Researcher: The site on this Acinetobacter NlpC/P60 domain-containing protein mixes lysines, arginines and a glutamate with polar amides and hydrophobic side chains. How does an antibody Fv cover such a surface while compensating for the water that the polar groups lose?

The target sequence is: MSIDNLLDRTWSNEYTCNEFAIEAWMQITGEDIAKRLQDSLNGQKPFKKLRKQKSPCIVYMTNNDRSSTHVGLFYCDKLLHLTPCGVQFIPLEFMQNHFKEVRFYK

The starting Fv is: VH: QVQLVQSGAEVKKPGASVKVSCKGSGYTFTNAIFHWVRQAPGQRLEWIGEIKARSGRTRYNQKFKGRVTLTVDISASTAYMELSSLRSEDTAVYYCARTLITDIENEIWGQGTLVTVSS VL: DVVMTQSPLSLPVTPGEPASISCRSSQSLQEIFGENDLNWYLQKPGQSPQLLIYGASDRASGVPDRFSGSGSGTDFTLKISRVEAEDVGVYYCMQHLHDPYTFGQGTKVEIK

Modeller: All the structures and binding effects here are computed, and none has been checked by experiment. Numbering is sequential along each chain, not by an antibody scheme. Binder residues carry VH or VL, and the rest belong to the target.

Researcher: VH K52 rests against target F99 and K100, and VH R54 against N97. What does VH K52N/R54A do?

Modeller: This variant is predicted to bind more tightly and becomes the baseline. VH N52 hydrogen-bonds to the N97 backbone, while VH A54 still touches N97. Less positive charge near K100 may help, though neither substitution can be credited separately.

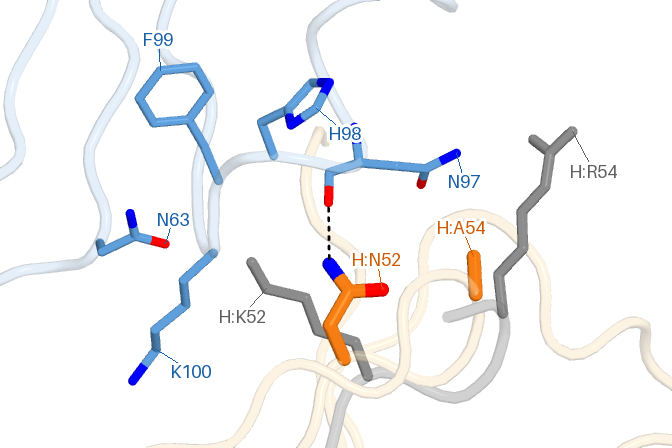
VH K52N/R54A near target N97, F99 and K100, with old side chains gray, new ones orange and target residues blue. Dashes in these pictures mark polar contacts in a single prediction; a bond that most other predictions lack is treated as absent in the text.

Researcher: In CDR-L1, VL E35 forms a salt bridge with target K49 and lies against Y105. What about the shorter acid, VL E35D?

Modeller: Predicted binding is essentially unchanged, so the baseline stays. The aspartate keeps both contacts and adds a hydrogen bond to Y105. Either acid seems able to reach K49.

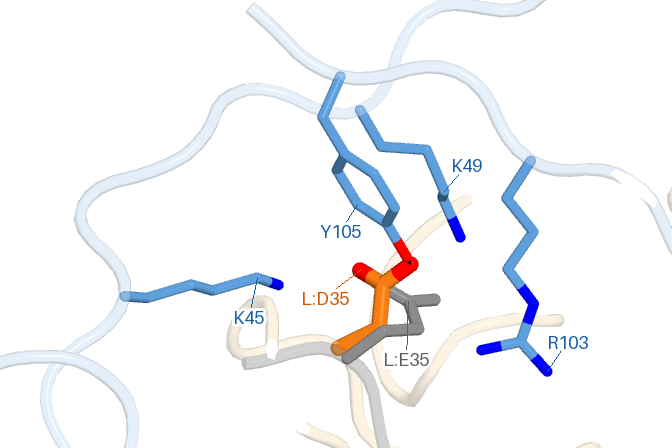
VL E35D beside target K45, K49, R103 and Y105.

Researcher: VH N52 bonds to the target's N97 backbone, and VL D99 only grazes N64. How does VH N52D/VL D99E fare?

Modeller: Predicted binding is greatly reduced, and no reliable bound arrangement emerges. Aspartate cannot donate the hydrogen bond that asparagine can, which may matter, but this pair alone cannot locate the cause.

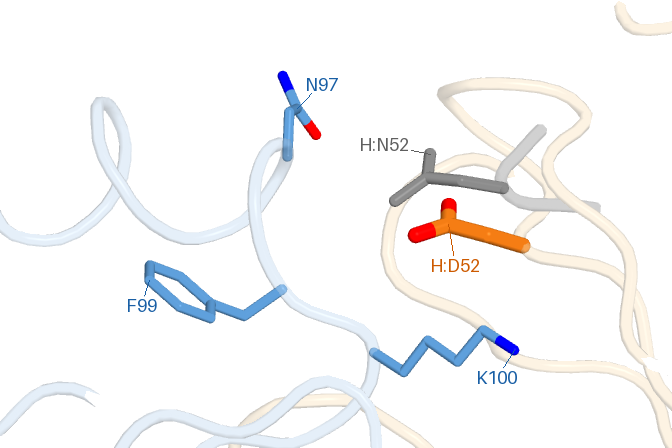
VH N52D with target N97, F99 and K100.

Researcher: VL E31 pairs with target R103 and hydrogen-bonds to Y105, while the VL H96 backbone bonds to N64. What happens with VL E31W/H96E?

Modeller: It is predicted to bind far more weakly, with the Fv's placement uncertain. Bulky, neutral tryptophan cannot keep the salt bridge, and the new acid in CDR-L3 could carry its own cost.

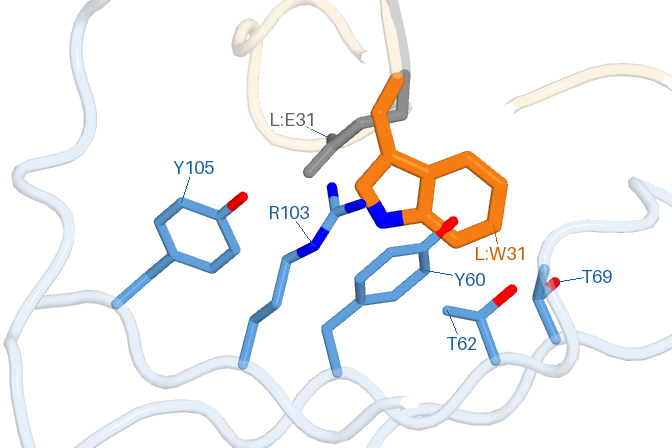
VL E31W laid onto the baseline pose, near target Y60, R103 and Y105.

Researcher: VH I101 lies along target Q96, K100, E101 and V102, bonding backbone to backbone with V102. VL F33 nestles among L37, F47, I58, Y60, V71 and Y105. And VH I101E/VL F33L?

Modeller: Predicted binding is sharply reduced, leaving no dependable complex to inspect. One nonpolar contact residue becomes charged and the other loses its aromatic ring, so either or both could be responsible.

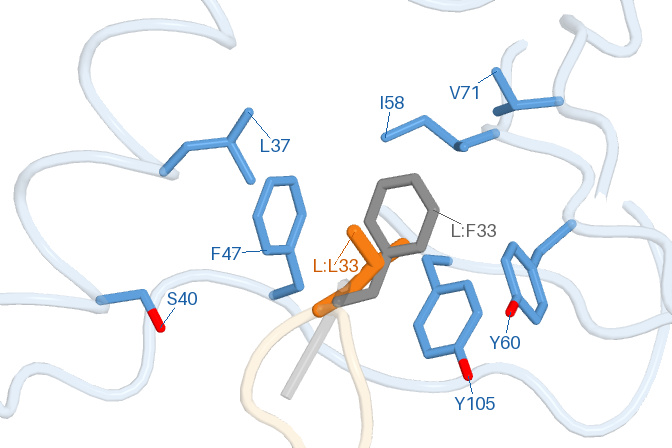
VL F33L among target L37, F47, I58, Y60, V71 and Y105.

Researcher: What does VL F33Y do alone, in that same hydrophobic pocket?

Modeller: The variant is predicted to bind more weakly. Tyrosine keeps most of the neighbours but loses V71. The pocket probably accommodates the added polar hydroxyl poorly.

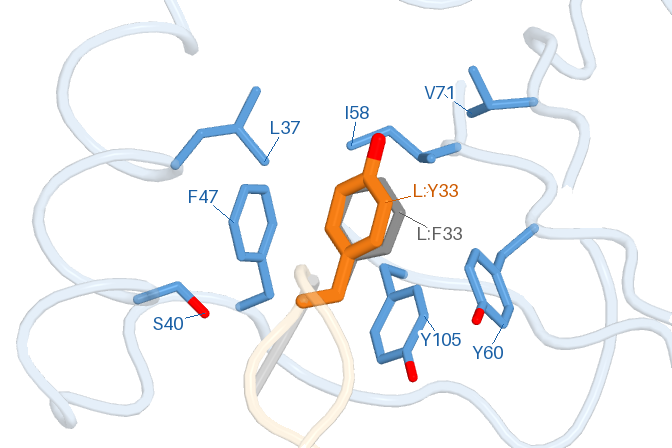
VL F33Y surrounded by target L37, F47, I58, Y60, V71 and Y105.

Researcher: VH I104, in CDR-H3, leans on target E101. What if it changes along with the pocket phenylalanine, in VH I104P/VL F33Y?

Modeller: Here predicted binding is greatly reduced, and the binding geometry is unresolved. The drop exceeds that of tyrosine alone, suggesting that proline adds a cost in this particular combination.

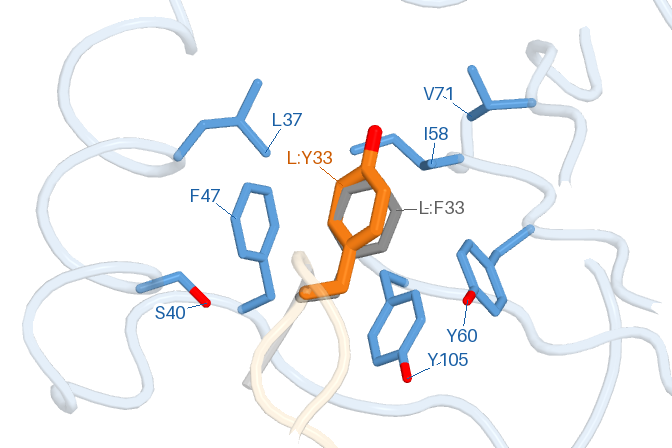
VL F33Y with target L37, S40, F47, Y60 and Y105.

Researcher: Take VL E35, paired with target K49 and touching Y105, and VL D99, at the edge of N64. What comes of VL E35D/D99E?

Modeller: Predicted binding is about the same, and neither substitution is kept. VL D35 retains K49 and bonds to Y105, VL E99 forms a salt bridge with K100, and VH E105 gains packing against R51. Such charge pairs may only repay the cost of shedding water. Since VL E99 is tolerated here, VH N52D is the likelier cause of the earlier loss.

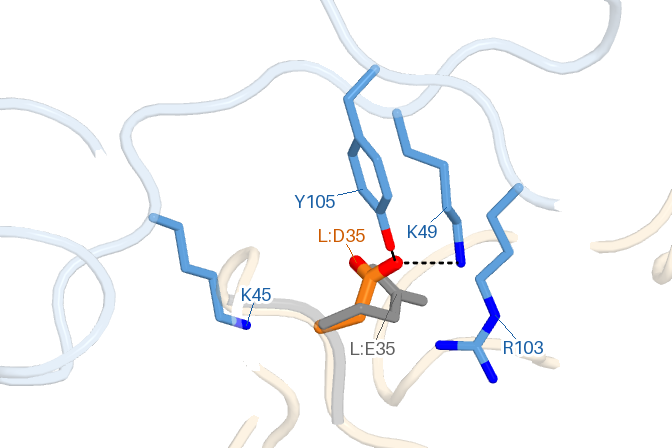
VL E35D near target K45, K49, R103 and Y105.

Researcher: VL I32 touches target Y60, and its backbone bonds to S40. What follows from removing the side chain with VL I32G?

Modeller: Predicted binding is improved, making this the baseline. The glycine backbone bonds to R103 instead. VH N52 switches to the Q96 backbone, VH N31 meets Q96, VH S55 replaces VH A54 against N97, and VL E31 loses its Y105 bond. Glycine's flexibility may let the whole interface settle differently.

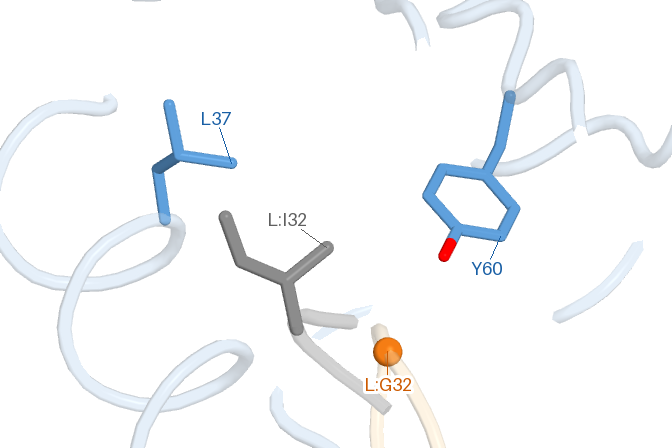
VL I32G beside target L37 and Y60.

Researcher: VL G34 only skims target S40, G43, Q44 and K45. How about VL G34E?

Modeller: It is predicted to bind much more weakly. The glutamate gains hydrogen bonds with S40 and the F47 backbone, and contacts K45 and Y105. Elsewhere, VL Q30 loses its bond to G43 and VH S55 leaves N97. These contacts don't readily explain so large a drop.

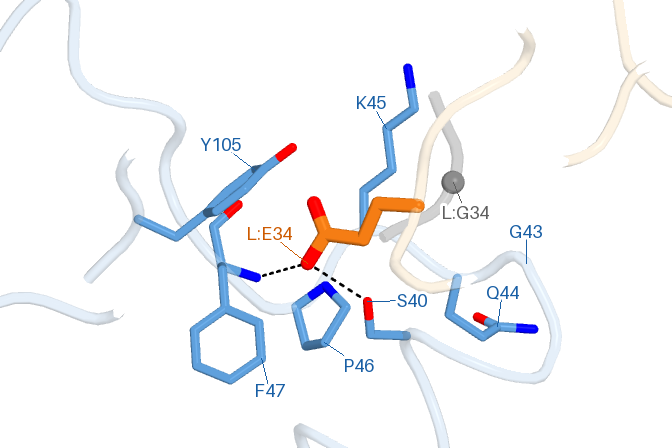
VL G34E among target S40, K45, F47 and Y105.

Researcher: And a smaller side chain at that lightly contacting glycine, VL G34S?

Modeller: Predicted binding is again greatly reduced, this time without a trustworthy pose. With both serine and glutamate disfavored, the loop may need a backbone shape that glycine adopts most easily.

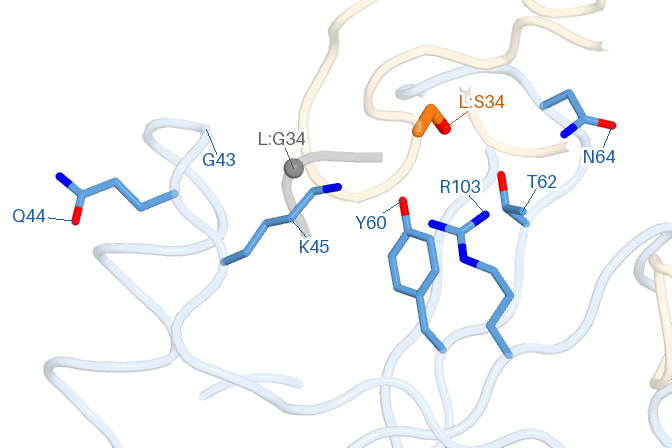
VL G34S laid onto the baseline pose, with target G43, Q44, K45 and R103.

Researcher: VH A53 has no persistent target contact, and VH I104 still rests on E101. What does VH A53P/I104P give?

Modeller: The pair is predicted to bind more tightly, and both prolines join the baseline. VH P53 makes no lasting contact, and VH P104 just brushes E101. VH A54 regains N97 and VL G34 bonds to the Q44 backbone, while VH E50 loses its salt bridge with K100 and VH N52 its bond to Q96. The contacts offer no clear explanation, but the prolines may steady useful loop shapes. Their shares are unknown, and the earlier result with VH I104P suggests that context matters.

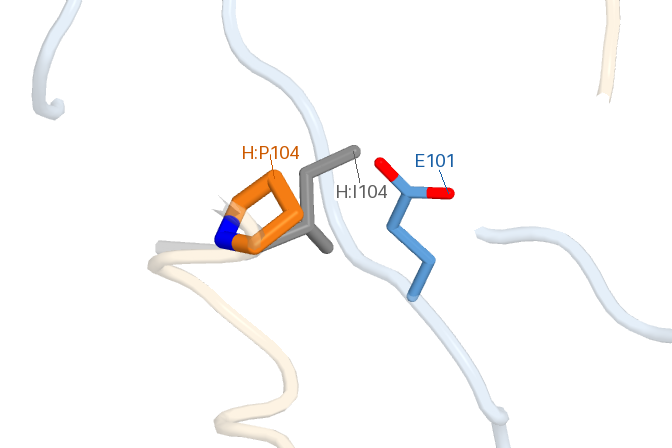
VH I104P next to target E101.

Researcher: VL F33 now fills its pocket and also bonds to the target's S40 backbone, while VL D99 has no consistent partner. What about VL F33Y/D99E?

Modeller: Predicted binding is strongly reduced. Tyrosine keeps only Y60, VL E99 finds no steady partner, and VL G32 loses its R103 bond. Poor seating of the ring is the likely cause, consistent with VL F33Y alone.

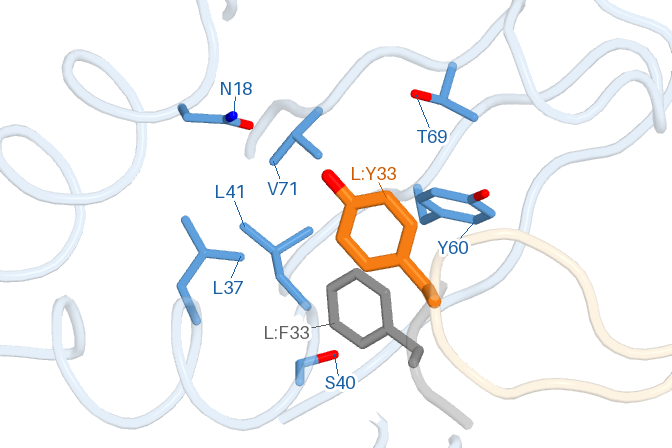
VL F33Y near target L37, S40, L41, Y60 and V71.

Researcher: VH I33 sits against target K100, and VH P104 hardly reaches E101. How do opposite charges there, VH I33D/P104R, turn out?

Modeller: This variant is predicted to bind far more weakly. VH R104 forms a salt bridge with E101 but also presses against positive R103. VH D33 only grazes Q96 and K100, and VH T102 loses V102. Repulsion and lost packing plausibly outweigh the new attraction.

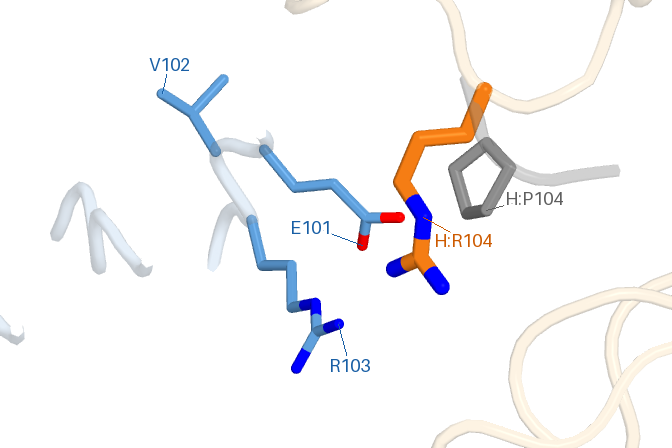
VH P104R with target E101, V102 and R103.

Researcher: The VL G32 backbone bonds to target R103, and VL Y101 both touches and hydrogen-bonds to N64. What is the effect of VL G32A/Y101L?

Modeller: Predicted binding is reduced. The alanine backbone bonds to S40, as the original isoleucine's did, VL F33 loses its hold on S40, and leucine scarcely reaches N64 or K100. Both the rearranged loop and the missing tyrosine could contribute.

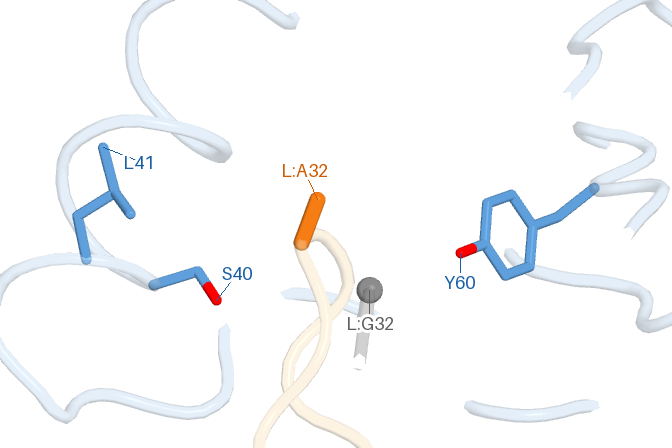
VL G32A beside target S40, L41 and Y60.

Researcher: In CDR-L2, VL D58 makes a salt bridge with target K49. What happens with VL D58R?

Modeller: The Fv is predicted to bind much more weakly and cannot be placed with confidence. Reversing the charge probably turns attraction to K49 into repulsion.

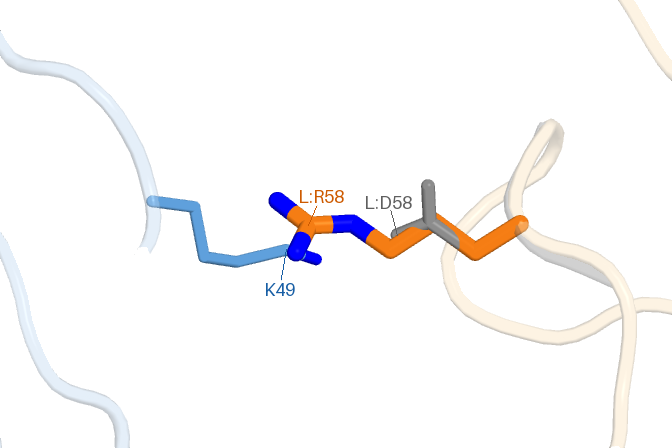
VL D58R laid onto the baseline pose, next to target K49.

Researcher: With VL G32 bonded to target R103, and VL F33 in its pocket and bonded to S40, what does VL G32I/F33L do?

Modeller: Predicted binding is greatly reduced. Both new residues bond to S40 through their backbones. Leucine keeps F47, Y60 and Y105 but misses L37 and I58, and VL G34 loses its Q44 bond. Undoing the favorable glycine while underfilling the pocket likely accounts for the loss.

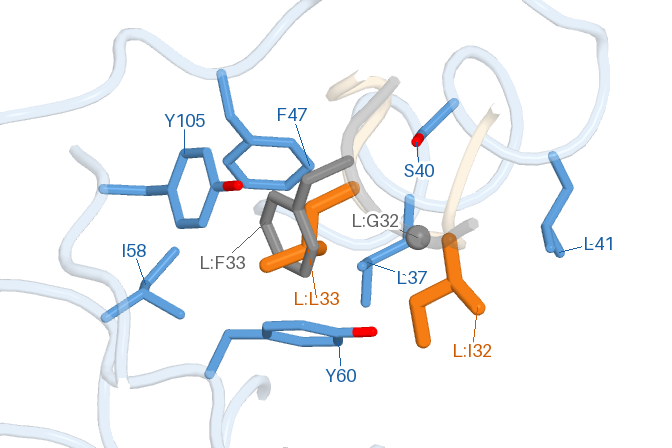
VL G32I/F33L among target L37, S40, F47, I58, Y60 and Y105.

Researcher: Which design comes out best overall?

Modeller: The one carrying VH K52N/A53P/R54A/I104P and VL I32G. It is predicted to bind far more tightly than the start, with a confidently modelled interface.

Its sequence is: VH: QVQLVQSGAEVKKPGASVKVSCKGSGYTFTNAIFHWVRQAPGQRLEWIGEINPASGRTRYNQKFKGRVTLTVDISASTAYMELSSLRSEDTAVYYCARTLITDPENEIWGQGTLVTVSS VL: DVVMTQSPLSLPVTPGEPASISCRSSQSLQEGFGENDLNWYLQKPGQSPQLLIYGASDRASGVPDRFSGSGSGTDFTLKISRVEAEDVGVYYCMQHLHDPYTFGQGTKVEIK

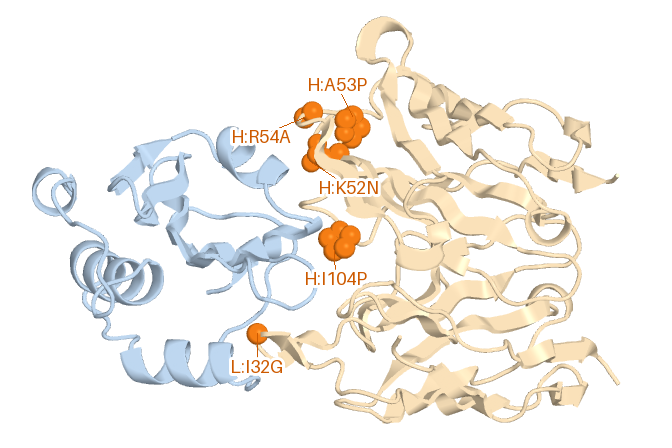
The final complex, with the target pale blue, the binder pale orange and side chains that differ from the start as orange spheres.

Researcher: So what does this target want from a binder?

Modeller: The predictions favor phenylalanine at VL 33, in the pocket of target L37, F47, I58, Y60 and Y105, with a glycine on each side. Acids meet the target's basic residues: VL E31 pairs with R103, VL D58 and either acid at VL 35 with K49, and VH E105 with R51. VH I33 and VH I101 supply nonpolar packing along the K100 to V102 strand, and VL Y101 bonds to N64, though these positions are only changed in pairs. Near N97, the favored combination is a neutral amide at VH 52 and a small residue at VH 54, with prolines together at VH 53 and VH 104.

The predictions argue against tyrosine, and probably leucine, in the pocket, side chains on its flanking glycines, positive charge facing K49 or crowding R103, and probably an acid at VH 52. An extra hydrogen bond or salt bridge does not by itself improve predicted binding, and loop shape appears to matter at least as much.